# Designing a minibinder against a bacterial antibiotic biosynthesis monooxygenase

The target was a bacterial antibiotic biosynthesis monooxygenase, or possibly one domain of it. The site was a face of β-strands with adjoining helices and loops, and the binder was a 69-residue miniprotein.

Target sequence: MIVRTWIGRAPQENADAYVSFLEGKVFKDIRDINGYHGAYVLRRLINGNNDVEFLVITFWKSMEAIHKFAGDDPTVAIVEDEARALLSTFDEHVKHYDVLYSPGSIKK

Starting binder: SSSSISLDDRYVTIDFSDDSLRIYVINASGEKPFSDEEFAAAMLEALEEGADPEEAAVRAVAELFRRAS

Structure prediction before any mutation:
């Protein structure tokens, strides 16, 4: 089982629109992929900034399933033009965590 | 300070110390073997142990999938 993580930031005025884009487009496209196990979108206010930080996490059976979503290089983030218009910053690359044993290996 | 978890139609809120984290429940049709409330509770436990939000989320998922296996 693999956890795929991505971080982006949006101005507060764009935050609700970004969540709606994720719900109505991104996760609508992903939900039928064999080996997709679910997602959460975490939102928090960044102190001292007008920006809201989003952590998007998705759960997958295997890297093979992730390739169906992400293509040949699954570490490259898929950031649609509509998302780029709403975000102030975002990760160009994603992280994959192989969920085997020991949370300590994740901290590195 | 106190910790709490509250549920809305669209999201779960975790209040922890002076911070508030909003978890949007998106695409509940996935094949995960745990509830959104279970995820929030496991995540809060990791936050209380000093994990940052990304680490807490990954640990919560790992723990809950392990319990289900």
């Amino acid at each position: 089982m693999i956890v795929r993580t991505w971080i982006g930031r949006a101005p507060q005025e764009n935050a609700d629109a970004y969540v709606s884009f994720l719900e109505g487009k991104v996760f609508k496209d992903i939900r039928d992929i064999n080996g997709y196990h679910g997602a959460y979108v975490l939102r928090r206010l960044i102190n001292g900034n007008n920006d809201v930080e989003f952590l998007v996490i998705t759960f997958w059976k295997s890297m093979e399933a992730i390739h169906k979503f992400a293509g040949d290089d699954p570490t490259v983030a898929i950031v649609e033009d509509e998302a780029r218009a709403l975000l102030s910053t975002f990760d160009e690359h994603v992280k994959h965590y192989d969920v085997l044993y020991s949370p300590g290996s994740i901290k590195k | 300070s106190s910790s709490s978890i509250s549920l809305d139609d669209r999201y779960v809120t975790i209040d922890f110390s002076d911070d508030s984290l909003r978890i949007y429940v998106i695409n509940a049709s996935g094949e995960k073997p745990f509830s959104d409330e279970e995820f929030a509770a496991a995540m809060l436990e990791a936050l209380e142990e000093g994990a940052d939000p990304e680490e807490a989320a990954v640990r919560a998922v790992a723990e809950l999938f392990r319990r289900a296996s």

All structures and changes in binding described here were computed, and none was checked by experiment. Each trial was compared with the parent sequence, the best design up to that point.

## 1. E54S + V58F

With E54S + V58F in helix 2, predicted binding was far weaker. Binder Glu54 had hydrogen-bonded to target Thr5 and Tyr97, lain against Leu55 and formed a salt bridge with Lys95, whereas the short, neutral serine only grazed the surface. Phe58 kept valine's contact with target Tyr97 and added Thr5. Losing the polar network was the likely cost, although the mutations were not separated.

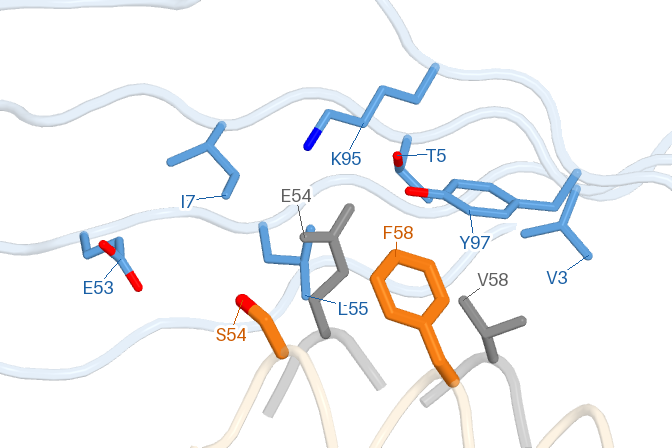
E54S + V58F near target Thr5, Lys95 and Tyr97, with old side chains gray, new ones orange and target residues blue. Here and below, any dashes link polar atoms that lie close in one sampled model; only those that persist from model to model count as bonds in the text.

## 2. N27W + F39G

N27W + F39G made a much poorer predicted binder. The binder's loop residue Asn27 had only brushed target Arg31 and Tyr36, while Phe39 in helix 1 had rested on target Tyr40 and Ile57. The variant could not be placed reliably, so its contacts were unknown. Glycine may have emptied a hydrophobic site and loosened the helix, or tryptophan may have been too bulky.

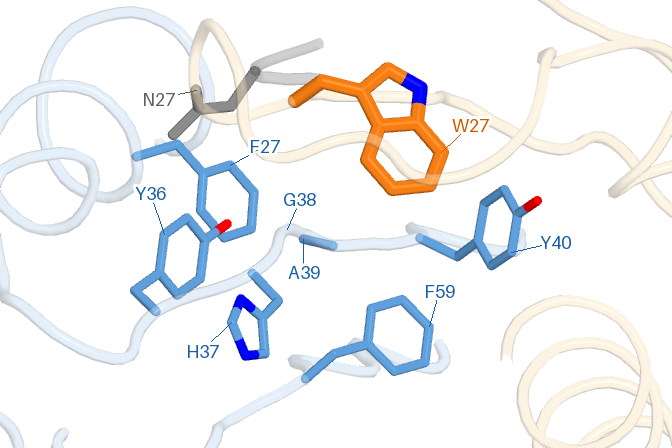
N27W with target Phe27, Tyr36 and Tyr40.

## 3. P53V

The modelled interface improved with P53V in helix 2. Proline and valine both lay against target Arg44, so the contacts did not explain the gain. Valine joined the parent sequence.

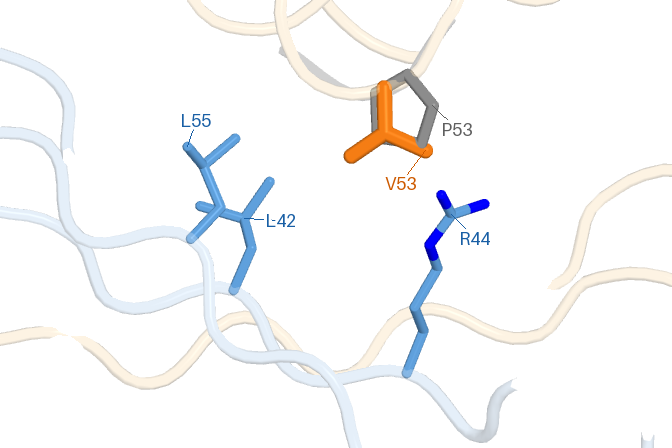
P53V beside target Leu42, Arg44 and Leu55.

## 4. F65R

F65R, further along helix 2, was expected to hurt binding. Phenylalanine had covered target Met1 and Phe59. Arginine kept Met1 and hydrogen-bonded to the target's Val99 backbone, but left Phe59, and binder Glu54 lost its bond to target Tyr97. A charged side chain probably suited this nonpolar patch less well than a ring.

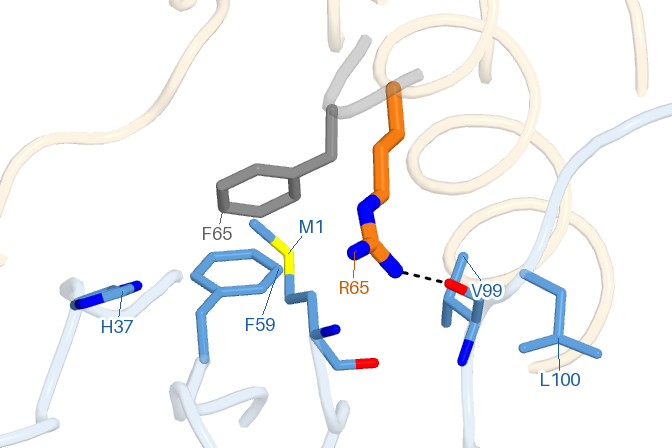
F65R with target Met1, Phe59 and Val99.

## 5. G30K + F39I

The modelled interface deteriorated sharply with G30K + F39I. In the binder's loop, Gly30 had skimmed target residues 36–38, and lysine found no stable partner. Ile39 still touched target Tyr40, but the binder shifted, and its Lys32, Phe34 and Asp36 all lost that tyrosine. Either the loss of glycine's flexibility or the smaller, branched residue at 39 could have been responsible.

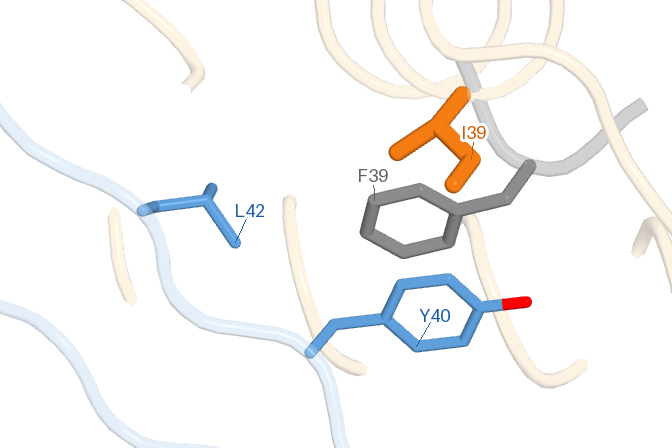
F39I next to target Tyr40 and Leu42.

## 6. L21I + I26F

L21I + I26F, both in strand 3, gave a better predicted binder. Ile21 added target Leu42 to leucine's contact with Arg44. Ile26 had touched target Val19 and Val41 and paired with the Val41 backbone. Phe26 instead lay against Glu23, Phe27 and Val41, with backbone hydrogen bonds to Tyr36 and Ala39. Fuller hydrophobic packing plausibly outweighed a lost salt bridge between binder Arg10 and target Glu23, and the loss of Glu54's bond to target Tyr97. Both mutations were carried forward, their separate effects unknown.

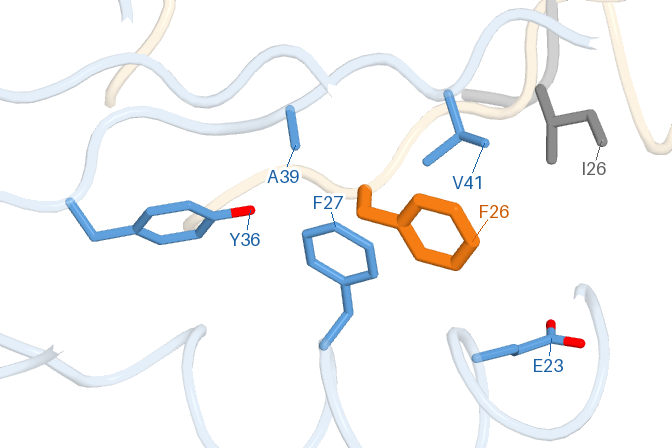
I26F with target Glu23, Phe27 and Val41, the old binder overlaid on the new pose.

## 7. V25S

Predicted binding was stronger with V25S in strand 3. The smaller, polar serine touched target Tyr40 just as valine had. Elsewhere, binder Glu54 regained its bond to target Tyr97, while contacts with target Val3 and Leu100 disappeared. The local contacts offered no clear explanation, and Ser25 was kept.

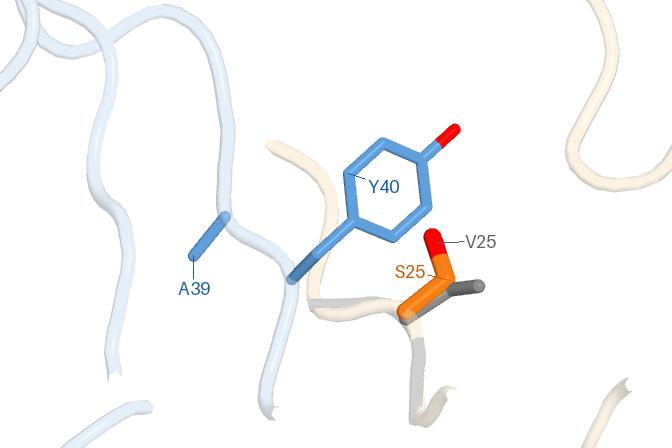
V25S beside target Ala39 and Tyr40.

## 8. E31R

E31R, in the loop after strand 3, left predicted binding about the same. Glutamate had lacked a steady partner, whereas arginine leaned on target His37, and binder Lys32 gained a hydrogen bond to target Tyr40. These additions apparently counted for little, and the parent sequence stayed.

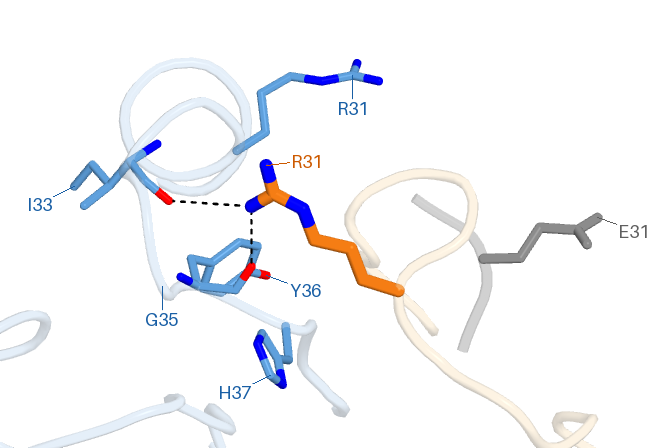
E31R near target Arg31, Tyr36 and His37.

## 9. F65Y

F65Y made no appreciable difference to the modelled interface and was not adopted. The binder's phenylalanine had contacted target Met1, Phe59 and Tyr101. Tyrosine retained Met1 and hydrogen-bonded to His37, while binder Lys32 picked up target Phe59. The new contacts may have offset the lost packing.

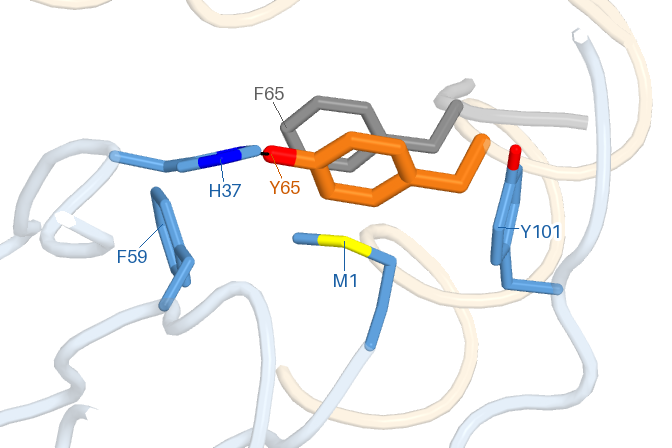
F65Y among target Met1, His37, Phe59 and Tyr101.

## 10. R22Y + S25E + F34Y

R22Y + S25E + F34Y produced a poorer predicted binder. In strand 3, Tyr22 preserved arginine's backbone pairing and packing with target Arg43, while Glu25 and the loop's Tyr34 still touched target Tyr40. However, binder Asp19 lost its salt bridge to target Arg44, Tyr24 its hydrogen bond to Arg43, and Lys32 its contact with Tyr40. These indirect losses may have mattered, but could not be assigned to one mutation.

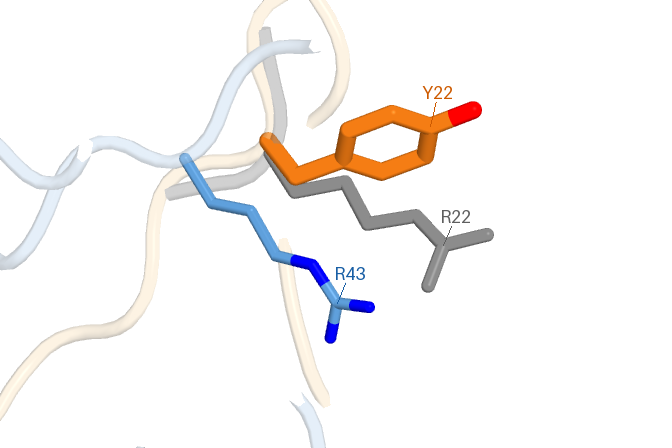
R22Y alongside target Arg43.

## 11. I23E

I23E in strand 3 was expected to hurt binding severely. Isoleucine had nestled against target Tyr40 and Leu42, while glutamate left both and only grazed Arg43. This position evidently called for a hydrophobic side chain, probably because burying a carboxylate there was costly.

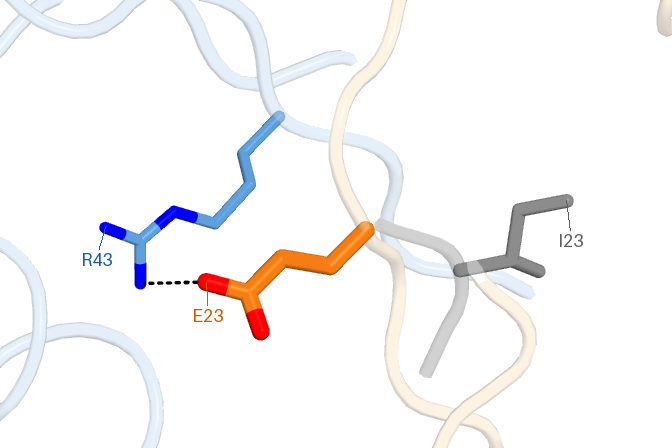
I23E near target Arg43, with the old binder superposed on the new pose.

## 12. K32L

Predicted binding was essentially unchanged by the loop mutation K32L. Leucine added target Phe59 to lysine's contact with Tyr40, but binder Phe26 lost its backbone bond to target Tyr36, and Ala28 left Tyr36 and His37. Gains and losses seemed to cancel, and the parent sequence stood.

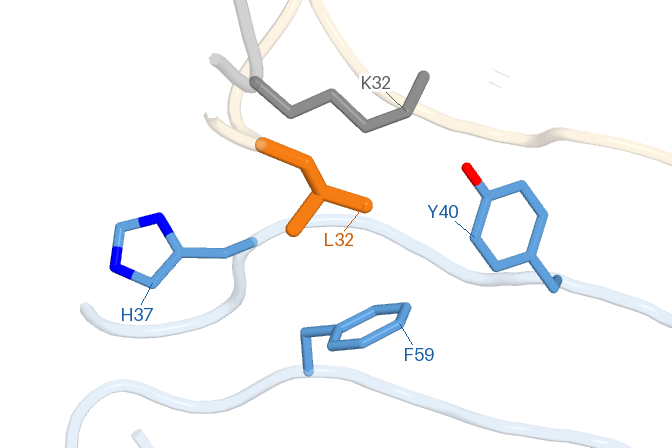
K32L with target His37, Tyr40 and Phe59.

## 13. E31R + K32L + E38D

The modelled interface improved with E31R + K32L + E38D. Unlike the unpartnered glutamate, binder Arg31 touched target His37 and hydrogen-bonded to the backbone of the target's own Arg31, despite their like charges. Leu32 again bridged target Tyr40 and Phe59. Binder Asn27 now engaged target Arg31 and Tyr36, as Phe26 and Ala28 let go of Tyr36. Position 38 in helix 1 had no steady contact before or after.

Neither loop mutation had helped alone, so they may have cooperated, though an indirect effect of Asp38 remained possible. All three entered the parent sequence.

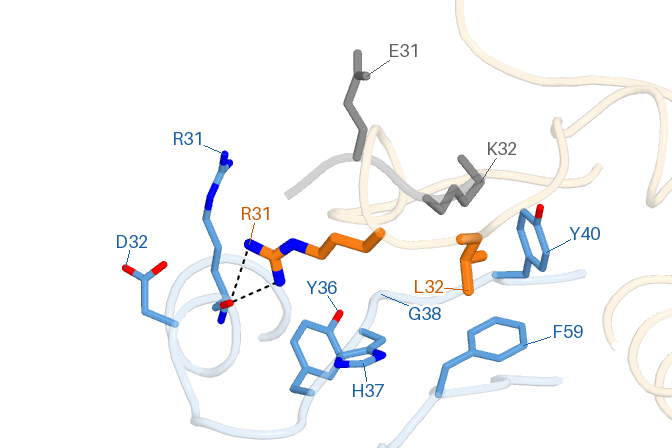
E31R + K32L with target Arg31, His37, Tyr40 and Phe59.

## 14. V61I

V61I in helix 2 was neither a better nor a poorer predicted binder. The extra carbon extended valine's contacts with target Phe59 and Val99 to Val3 and Ile57, while binder Ser69 lost target Tyr101. The patch appeared to accept a larger residue without rewarding it, and valine stayed.

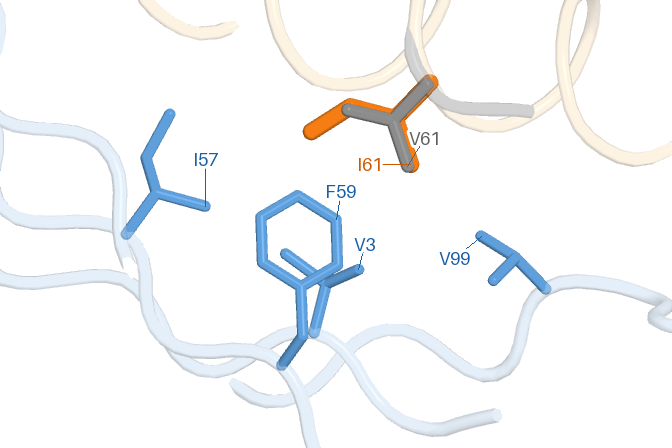
V61I among target Val3, Ile57, Phe59 and Val99.

## 15. N27Y + L32I + V58K

With N27Y + L32I + V58K, predicted binding held roughly level. Tyr27 traded asparagine's hydrogen bond to target Tyr36 for packing on Phe27 and Lys28, keeping Arg31. Ile32 matched leucine's contacts, and Lys58 still lay on target Tyr97, presumably through its aliphatic stem. Binder Glu54 lost target Thr5 and Leu55. Opposing effects may have balanced, and none of the mutations was kept.

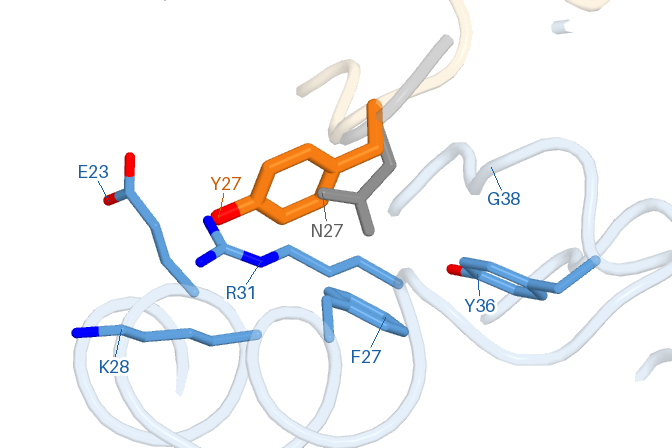
N27Y near target Phe27, Lys28, Arg31 and Tyr36.

## 16. F26L + R31Y

The modelled interface deteriorated with F26L + R31Y. Leu26 reached target Leu22, Val26 and Ala39 but gave up Phe27. Tyr31 kept target His37 without arginine's bond to the target backbone, and binder Asn27 lost its hydrogen bond to target Tyr36. Either the missing aromatic contact or the loosened loop could have explained the decline.

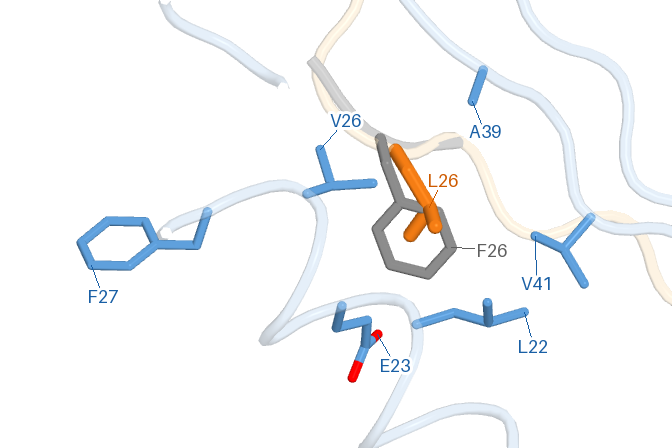
F26L with target Leu22, Val26, Phe27 and Val41.

## 17. S20P + R22D + F65Y

S20P + R22D + F65Y weakened predicted binding. Pro20, like serine, scarcely met the target, but proline can distort a strand. Asp22 kept the backbone pairing with target Arg43 but lost arginine's packing, so the opposite charge brought no evident benefit. Tyr65 exchanged target Phe59 and Tyr101 for Leu100, and binder Asn27 disengaged. Since F65Y had been neutral in an earlier parent sequence, the strand mutations were the likelier cause.

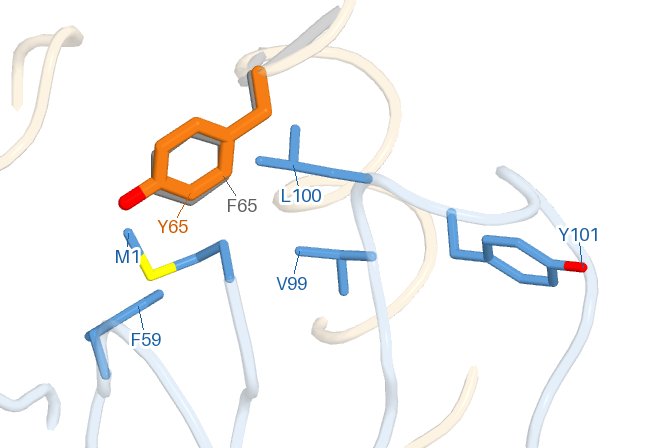
F65Y with target Met1, Phe59, Val99, Leu100 and Tyr101.

## 18. R22A

R22A alone was a poorer predicted binder. Alanine maintained the backbone pairing with target Arg43 and removed a like-charge neighbor, but lost the side-chain packing. Binder Asp19 also lost its salt bridge to target Arg44, and Asn27 its hold on target Arg31 and Tyr36. Arginine seemed to support the surrounding interface enough to outweigh any repulsion.

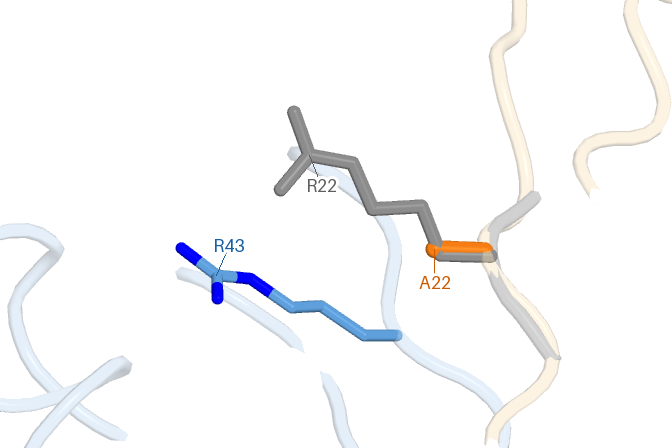
R22A alongside target Arg43.

## The final design and what the target favored

The best design came from trial 13 and carried L21I + V25S + I26F + E31R + K32L + E38D + P53V. It was a far better predicted binder than the start, with a confidently modelled interface.

Final binder: SSSSISLDDRYVTIDFSDDSIRIYSFNASGRLPFSDEDFAAAMLEALEEGADVEEAAVRAVAELFRRAS

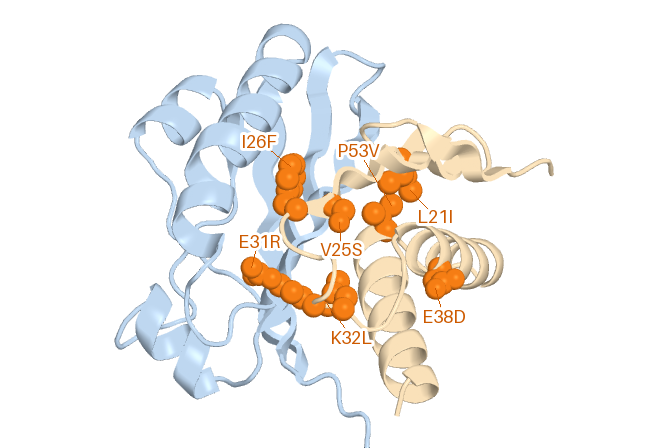
The final complex, with the target pale blue, the binder pale orange and side chains that differ from the start as orange spheres.

The predictions favored a binder strand paired with the target backbone at Ala39, Val41 and Arg43. Along it, they preferred hydrophobic Ile23 against target Tyr40 and Leu42, arginine at 22 despite the neighboring positive charge, and serine over valine at 25. Ile21 and Phe26, the latter reaching target Phe27, were favored as a pair.

Target Tyr40 was the hub, also contacted by binder Leu32, Phe34, Asp36 and Phe39. The loop's Arg31 and Leu32 were favored only in combination, alongside Asp38. In helix 2, the models supported valine at 53, glutamate at 54 facing target Thr5, Lys95 and Tyr97, valine or isoleucine at 61, and an aromatic ring at 65 near target Met1.

The clearest changes to avoid were glutamate at 23, arginine at 65 and alanine at 22. Replacing Phe39 or Glu54 also looked risky, though both were tested only alongside other mutations. Extra contacts alone often left predicted binding unchanged.